Biochemist: The target is a phage tail assembly protein from Burkholderiales, possibly just one domain, and the site is a largely helical surface mixing hydrophobic and charged side chains. The binder is a nanobody, and numbering is sequential along each chain.

Target sequence: MAIKKGNAPKTIPAKLTIKGQGETNALNLTYRNLKSTEFKDFVESLQGKKDPFYPSVAVHIVAEWDTDYSLSIEGMQELEDERPGTLRAIIEGFHKSRQFALEKN

Starting nanobody: QVQLVESGGGLVQSGDSLRLSCTASGRTSSLLTMGWYRQAPGKRRELVADIFGRFYKDYADSVKGRFTISRDNTKDTVYLQMNSLKPEDTAVYYCNAFDSDTGEHYWGKGTQVTVSS

Here is the predicted structure of the unmutated complex.
């Protein structure tokens, strides 16, 4: 299918591998496929606000996931408290999942 | 594509201060975060501090109130001011950057910080 204006996927499924606390865990989720400018504008809108920064970003970019933590500021805070570093991994996965790979024809 | 060069490490006494610097070169326009990790012998590499989106500063609990991260936007350079150093701060300190376009982390070679009691 050819690239055309406005035909980028609206969501991107991803699987993250979380290593820590002596475990290896899978987190399956679906990202909202924000335009690059939309992501940058959202992050900048958080400057100077009292909202928790990483939870706010994570809630904004995750549409659904396979865990029983709620998709909310509180759920993100609970997840991070129990498994430190997970929100950072989620945010990095967002950028990795949108990366194009060139294929040789 | 991005090279990170650290400086400022050394041997100091408990209670002293050090300032680390890291300069990024190459294609730096898409770096989303820059900051510092550290690794002591026999321990995992851990985040010390970083700056997200050029403004949001994040610190490990163990260094809050003692360490300050700052950025010189004109030089793609981040600094870590380390005050009230303790022996447990002894580690190799690594500069790190995350590139939002490539989804990759870039690492410096590290600089040793040793705090004697």
């Amino acid at each position: 299918m050819a690239i055309k204006k406005g035909n980028a996927p609206k969501t991107i499924p991803a699987k993250l591998t979380i290593k820590g606390q002596g475990e290896t865990n899978a987190l399956n989720l679906t990202y909202r496929n924000l335009k690059s400018t939309e992501f940058k504008d959202f992050v900048e809108s958080l400057q100077g606000k009292k909202d928790p920064f990483y939870p706010s970003v994570a809630v904004h970019i995750v549409a659904e996931w396979d865990t029983d933590y709620s998709l909310s500021i509180e759920g993100m805070q609970e997840l991070e408290d129990e498994r430190p570093g997970t929100l950072r991994a989620i945010i990095e996965g967002f950028h990795k999942s949108r990366q194009f790979a060139l294929e040789k024809n | 594509q991005v090279q990170l060069v650290e400086s400022g490490g050394g041997l100091v006494q408990s209670g002293d201060s050090l300032r680390l610097s890291c300069t990024a070169s190459g294609r730096t326009s898409s770096l989303l975060t820059m900051g510092w990790y550290r690794q002591a012998p026999g321990k995992r590499r851990e985040l010390v501090a970083d700056i997200f989106g050029r403004f949001y500063k994040d610190y490990a609990d163990s260094v809050k109130g003692r360490f300050t991260i700052s950025r010189d936007n004109t030089k793609d350079t981040v600094y870590l001011q380390m005050n009230s150093l303790k022996p447990e701060d002894t580690a190799v300190y690594y500069c790190n950057a995350f590139d939002s376009d490539t989804g990759e982390h870039y690492w410096g070679k590290g600089t040793q910080v040793t705090v004697s009691s």

Structural biologist: Every structure and outcome here is computed, not measured, with binding predicted from how a model scores the interface. Each design is compared with the parent sequence, the best so far, and a mutation carries forward only when I say so.

Biochemist: Take Y56F with S100T. The nanobody's Y56, in CDR2, lies against target F53 and Y54, and its S100, in CDR3, against target H95.

Structural biologist: That design is inferior by the score, and the model cannot place it reliably. One mutation removes a hydroxyl and the other adds a methyl, but their effects cannot be separated here.

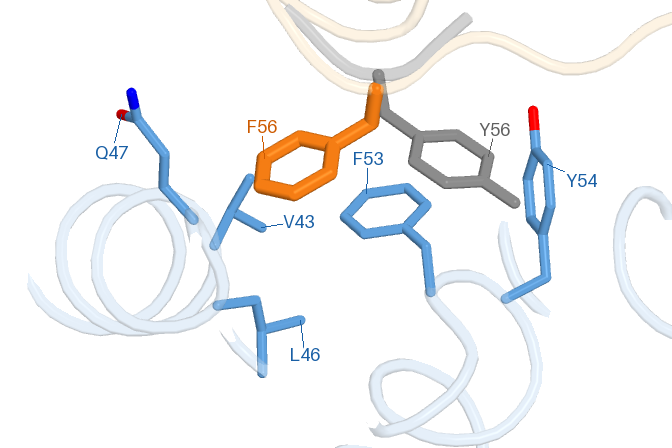
Y56F near target V43, L46, Q47, F53 and Y54, with the old side chain gray, the new one orange and target residues blue. In every panel, a dashed line is a polar contact in that particular model; the discussion ignores those that don't recur across predictions.

Biochemist: What about D58F? This CDR2 aspartate touches target Y54 and forms a salt bridge with target R88.

Structural biologist: It is predicted to bind worse, with no dependable pose. Phenylalanine cannot keep the salt bridge, and in this setting it apparently offers too little in exchange.

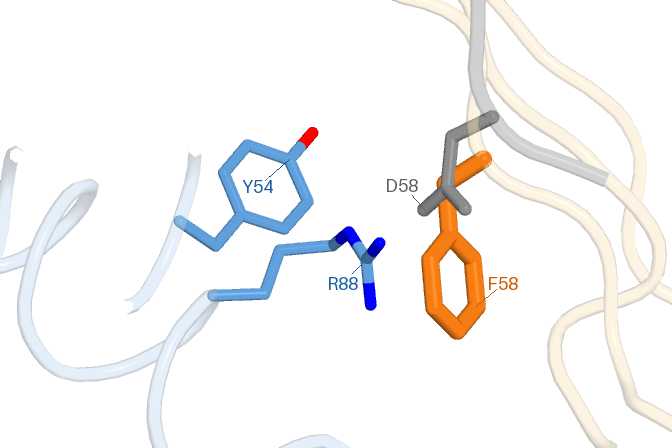
D58F with target Y54 and R88.

Biochemist: And G53A, at a CDR2 glycine with no consistent target contact?

Structural biologist: The modelled interaction gets much stronger, and G53A enters the parent sequence. The alanine only grazes target V43, which hardly explains so large a gain. It may instead steady the loop, since alanine allows fewer backbone conformations than glycine.

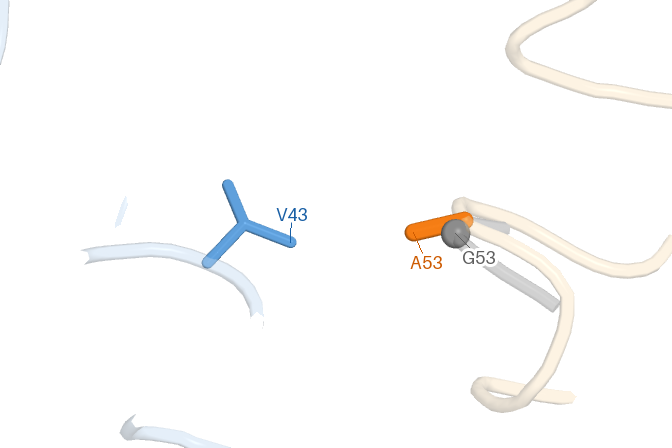
G53A beside target V43.

Biochemist: Now Y56I with F98H. Y56 rests on target F53 and Y54, while the nanobody's F98, in CDR3, rests on target E92 and H95.

Structural biologist: Predicted binding is far worse, and the placement is uncertain. Both loops give up a large ring for something smaller, so either mutation could be responsible.

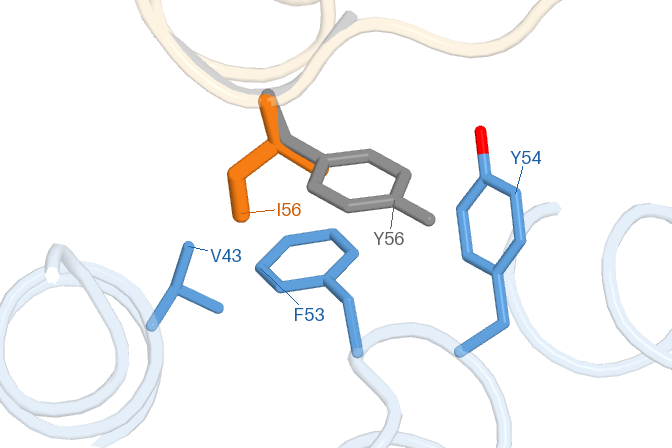
Y56I, laid onto the earlier design's pose, with target V43, F53 and Y54.

Biochemist: How does G103A fare? That CDR3 glycine makes a backbone hydrogen bond to target Q99.

Structural biologist: It is superior by the score and joins the parent sequence. A103 now sits against target H95 and K96, and the nanobody's D101 picks up a backbone hydrogen bond to Q99. The methyl probably adds packing while the loop keeps its polar anchoring through other residues.

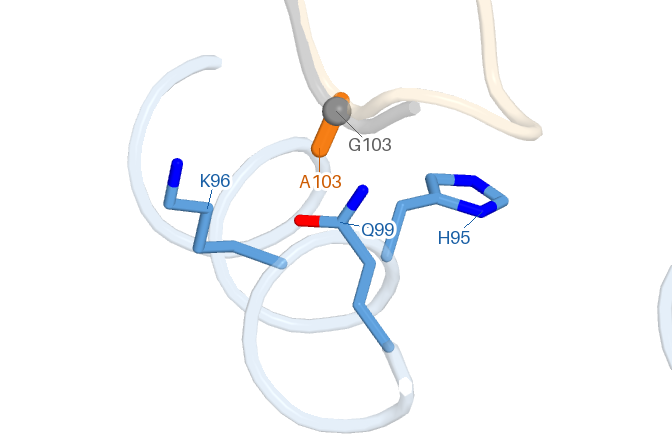
G103A with target H95, K96 and Q99.

Biochemist: D50E lengthens a CDR2 side chain that forms a salt bridge with target R88. What happens?

Structural biologist: The score is essentially unchanged, so the parent sequence stands. Glutamate keeps the bridge and adds a hydrogen bond to target Y54. Its greater flexibility may offset that gain.

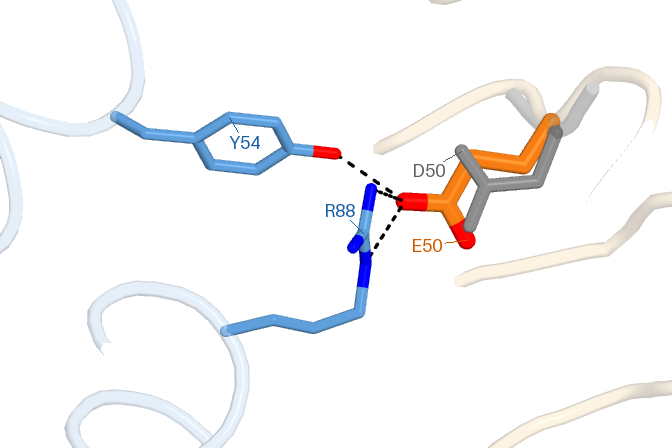
D50E with target Y54 and R88.

Biochemist: Consider Y56V with D58G. Y56 meets target F53 and Y54, and D58 meets target Y54 and R88.

Structural biologist: The modelled interaction becomes much weaker, and no trustworthy pose emerges. Removing a ring and a charge together plausibly leaves target Y54 poorly covered, though I cannot apportion the loss.

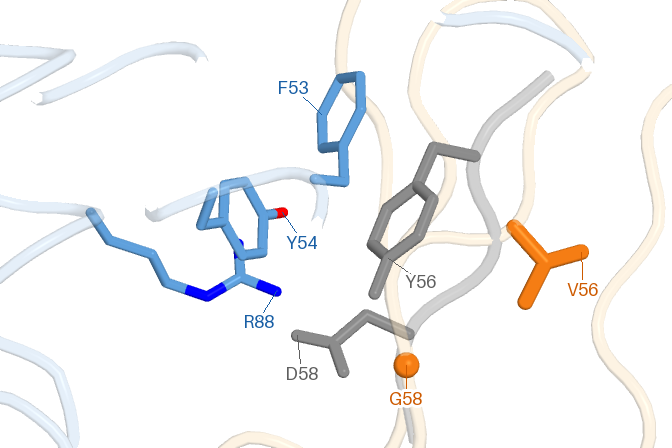
Y56V and D58G, laid onto the earlier design's pose, with target F53, Y54 and R88.

Biochemist: What of F98R, replacing the ring that lies on target E92 and H95?

Structural biologist: It is far inferior by the score, without a convincing placement. Arginine could in principle pair with E92, but this spot seems to favor a flat, nonpolar surface. Nearby target R88 might also repel it.

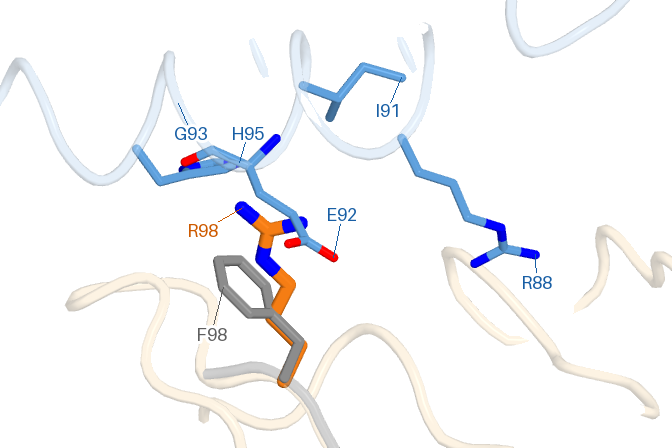
F98R, laid onto the earlier design's pose, with target R88, I91, E92, G93 and H95.

Biochemist: Next, F52L with A53N, both in CDR2. The nanobody's F52 nestles among target V43, F53, Y54 and I91, and its A53 just brushes V43.

Structural biologist: This pair is predicted to bind much worse, and the model settles on no clear pose. Leucine may underfill the hydrophobic patch, or asparagine may disturb the loop, or both.

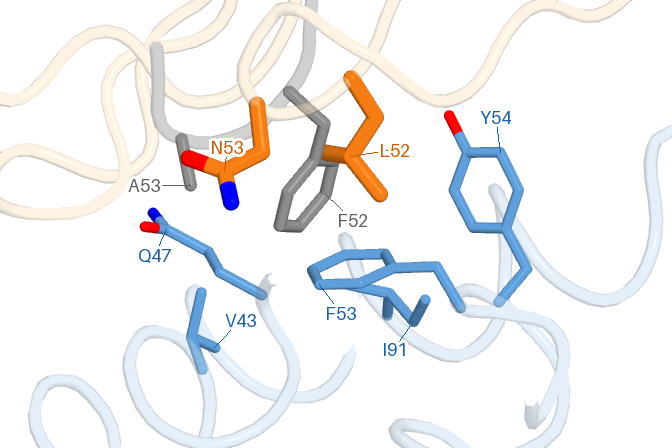
F52L and A53N with target V43, Q47, F53, Y54 and I91.

Biochemist: And F55L with A103F? The nanobody's F55, in CDR2, covers target V43, Q47 and F53, while A103 contacts target H95 and K96.

Structural biologist: By the score it is greatly inferior, and its pose is unreliable. Lost coverage at 55 and crowding at 103 are both plausible, and this design cannot distinguish them.

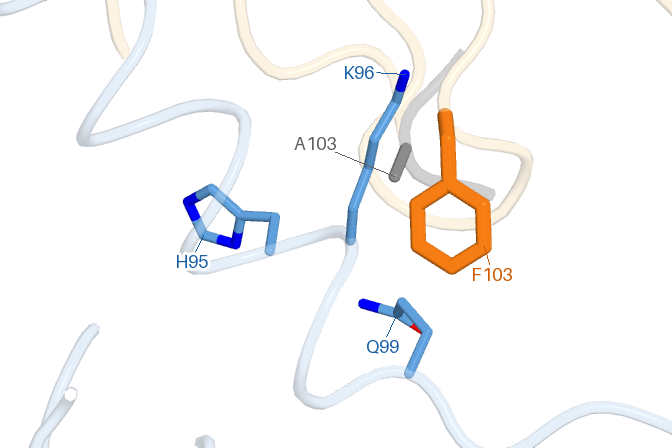
A103F with target H95, K96 and Q99.

Biochemist: What does S100N do, where the serine leans on target H95?

Structural biologist: It makes the modelled interaction much weaker. Yet asparagine still touches H95 and even hydrogen-bonds to it, so the contacts do not explain the drop. Perhaps the loop accommodates a larger side chain poorly.

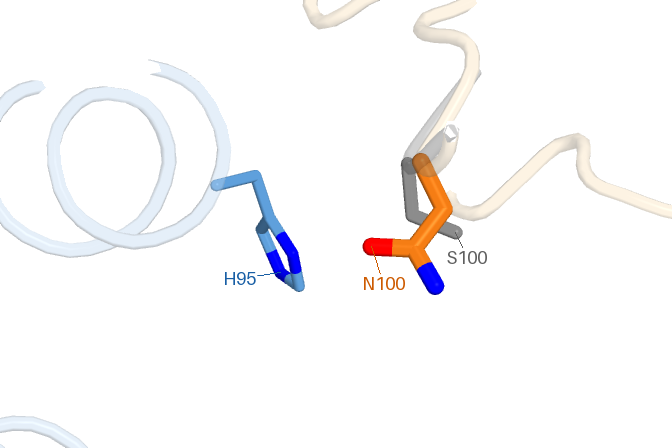
S100N beside target H95.

Biochemist: Take F52V with Y56D. Both nanobody rings contact target F53 and Y54, and F52 also reaches target V43 and I91.

Structural biologist: The design is predicted to bind far worse. V52 keeps only F53 and Y54, and D56 only F53. The nanobody's A53 gains contact with target F53, but its F55 comes away from V43, its D58 from Y54, and its CDR1 residue L32 from H95. Together, the mutations seem to loosen the interface well beyond their own positions.

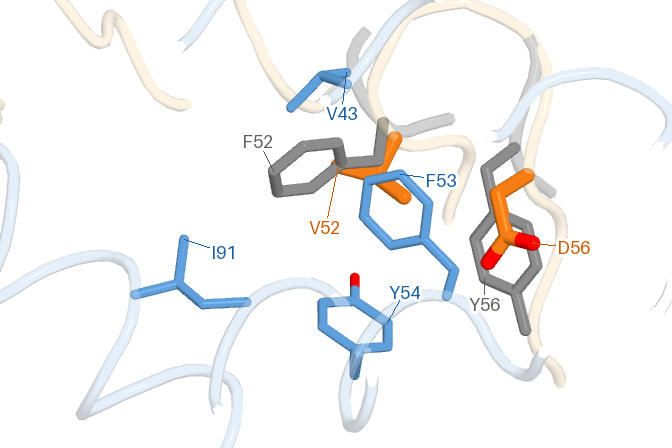
F52V and Y56D with target V43, F53, Y54 and I91.

Biochemist: How about D50E with D58W? Both aspartates pair with target R88, and D58 also touches target Y54.

Structural biologist: Predicted binding is better, and both mutations pass into the parent sequence. E50 holds the salt bridge and hydrogen-bonds to Y54. W58 lies against Y54 and R88, and the nanobody's framework residue L47 now meets R88 too. D50E alone was neutral, so the gain points to tryptophan or to the combination. Its broad ring may cover the arginine better than phenylalanine could, although D58F was tried in a different background.

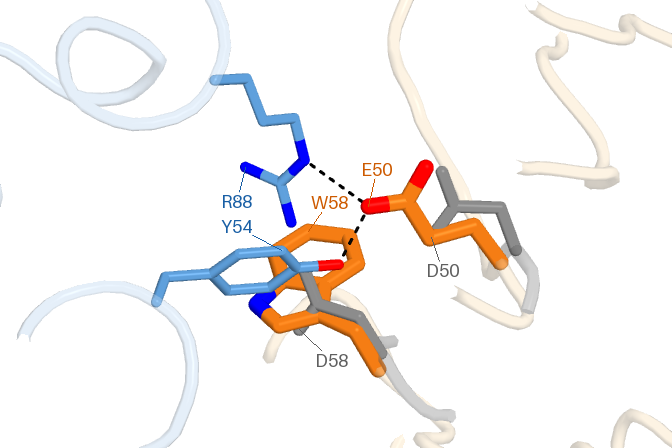
D58W and D50E with target Y54 and R88.

Biochemist: What about A103F alone, replacing the methyl against target H95 and K96?

Structural biologist: The modelled interaction weakens sharply, with no credible pose. Since alanine improved on glycine, I infer room for a methyl but not a ring. That could also account for the earlier loss with F55L, leaving that mutation's own effect unknown.

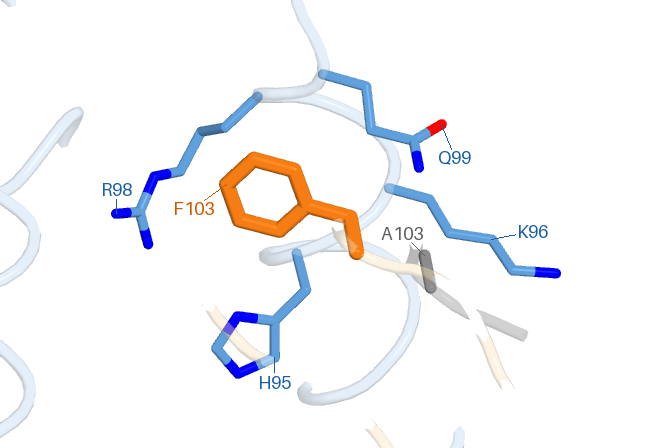
A103F with target H95, K96, R98 and Q99.

Biochemist: And Y56F alone, on the tyrosine facing target F53 and Y54?

Structural biologist: It is about level by the score and is not adopted. Phenylalanine keeps both contacts, so the hydroxyl looks dispensable. This casts suspicion on S100T in the first design, though the parent sequence has changed since.

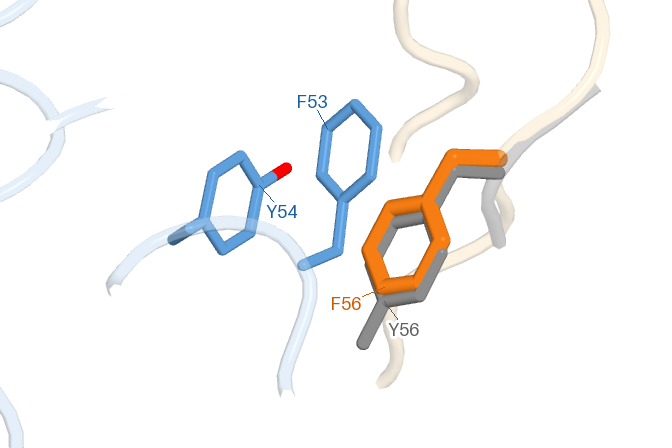
Y56F with target F53 and Y54.

Biochemist: Now Y56T with S100V, again at the residues touching target F53 and Y54, and target H95, respectively.

Structural biologist: That combination is predicted to bind much worse and cannot be positioned with confidence. Losing the ring at 56 and adding branched bulk at 100 could each contribute.

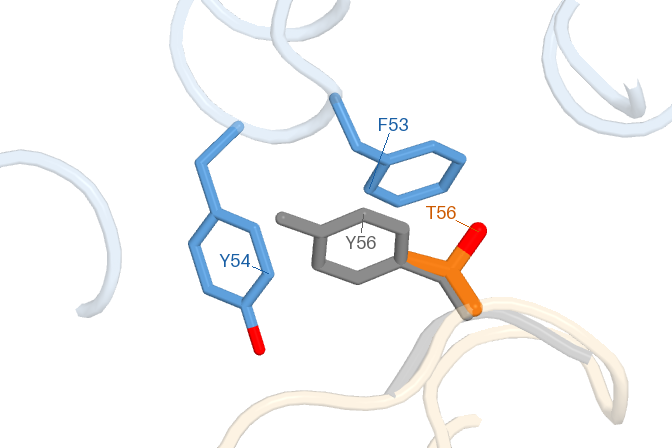
Y56T with target F53 and Y54.

Biochemist: What follows from F52I, at the ring among target V43, F53, Y54 and I91?

Structural biologist: A much weaker modelled interaction. Isoleucine retains F53 and Y54 but misses V43 and I91. The nanobody's S100 gains a backbone hydrogen bond to target H95, but its W58 loses packing on R88, its H105 loses packing on E92, and its T102 loses a backbone hydrogen bond to Q99. Hydrophobicity alone seems insufficient without the ring's reach, consistent with the leucine and valine designs.

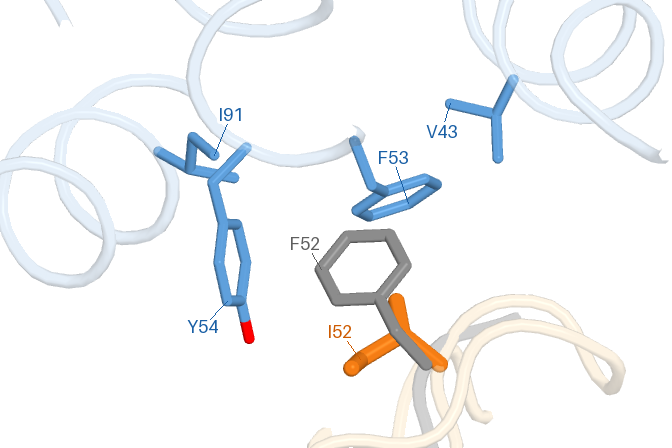
F52I with target V43, F53, Y54 and I91.

Biochemist: And Y56R, putting a positive charge where tyrosine meets target F53 and Y54?

Structural biologist: It is inferior by the score. Arginine holds on to F53 but loses Y54, suggesting that an aromatic ring spans the pair better than a flexible, charged chain.

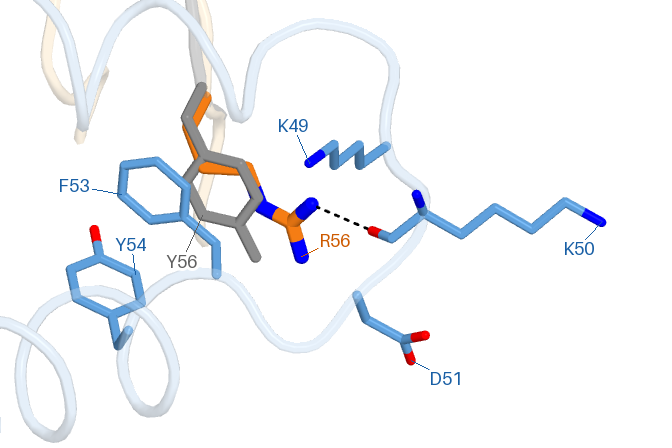
Y56R with target K49, K50, D51, F53 and Y54.

Biochemist: What about H105M? This CDR3 histidine rests against target E92 and hydrogen-bonds to it.

Structural biologist: It is predicted to bind far worse, and the pose becomes doubtful. Methionine's side chain cannot donate that hydrogen bond, which probably leaves the carboxylate without a suitable partner.

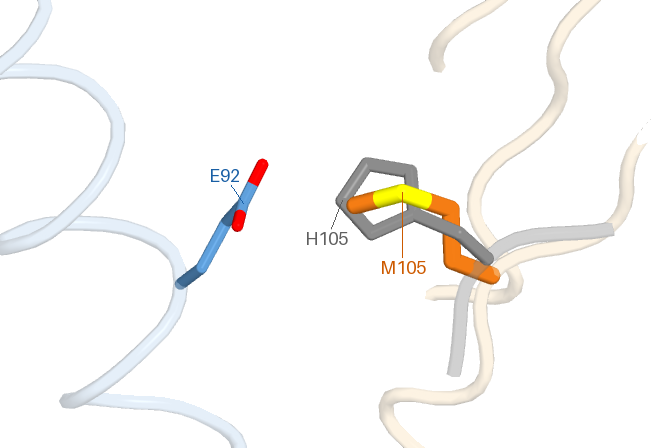
H105M, laid onto the earlier design's pose, with target E92.

Biochemist: Which design is best overall?

Structural biologist: The one carrying D50E, G53A, D58W and G103A. It is far superior to the start by the score, and its interface is predicted with confidence.

Final nanobody: QVQLVESGGGLVQSGDSLRLSCTASGRTSSLLTMGWYRQAPGKRRELVAEIFARFYKWYADSVKGRFTISRDNTKDTVYLQMNSLKPEDTAVYYCNAFDSDTAEHYWGKGTQVTVSS

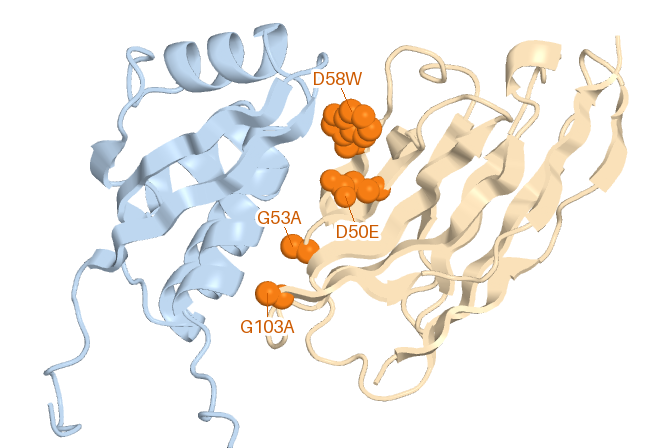
The whole final complex, with the target pale blue, the binder pale orange and the side chains that differ from the start as orange spheres.

Biochemist: So what does this target want from a binder?

Structural biologist: The predictions favor aromatic CDR2 side chains over the patch around target V43, F53, Y54 and I91: phenylalanine at 52, and tyrosine or phenylalanine at 56. The nanobody's F55 also packs there, though it was never changed alone. Target R88 and Y54 are best served by an acid at 50 alongside tryptophan at 58, with glutamate in the best design.

In CDR3, they favor phenylalanine at 98 over target E92 and H95, a hydrogen-bonding histidine at 105 for E92, serine at 100 against H95, and backbone hydrogen bonds to target Q99. Alanine is preferred to glycine at nanobody positions 53 and 103. They disfavor smaller aliphatic residues at 52, nonaromatic ones at 56, arginine at 98, methionine at 105, and side chains larger than serine at 100 or as bulky as phenylalanine at 103.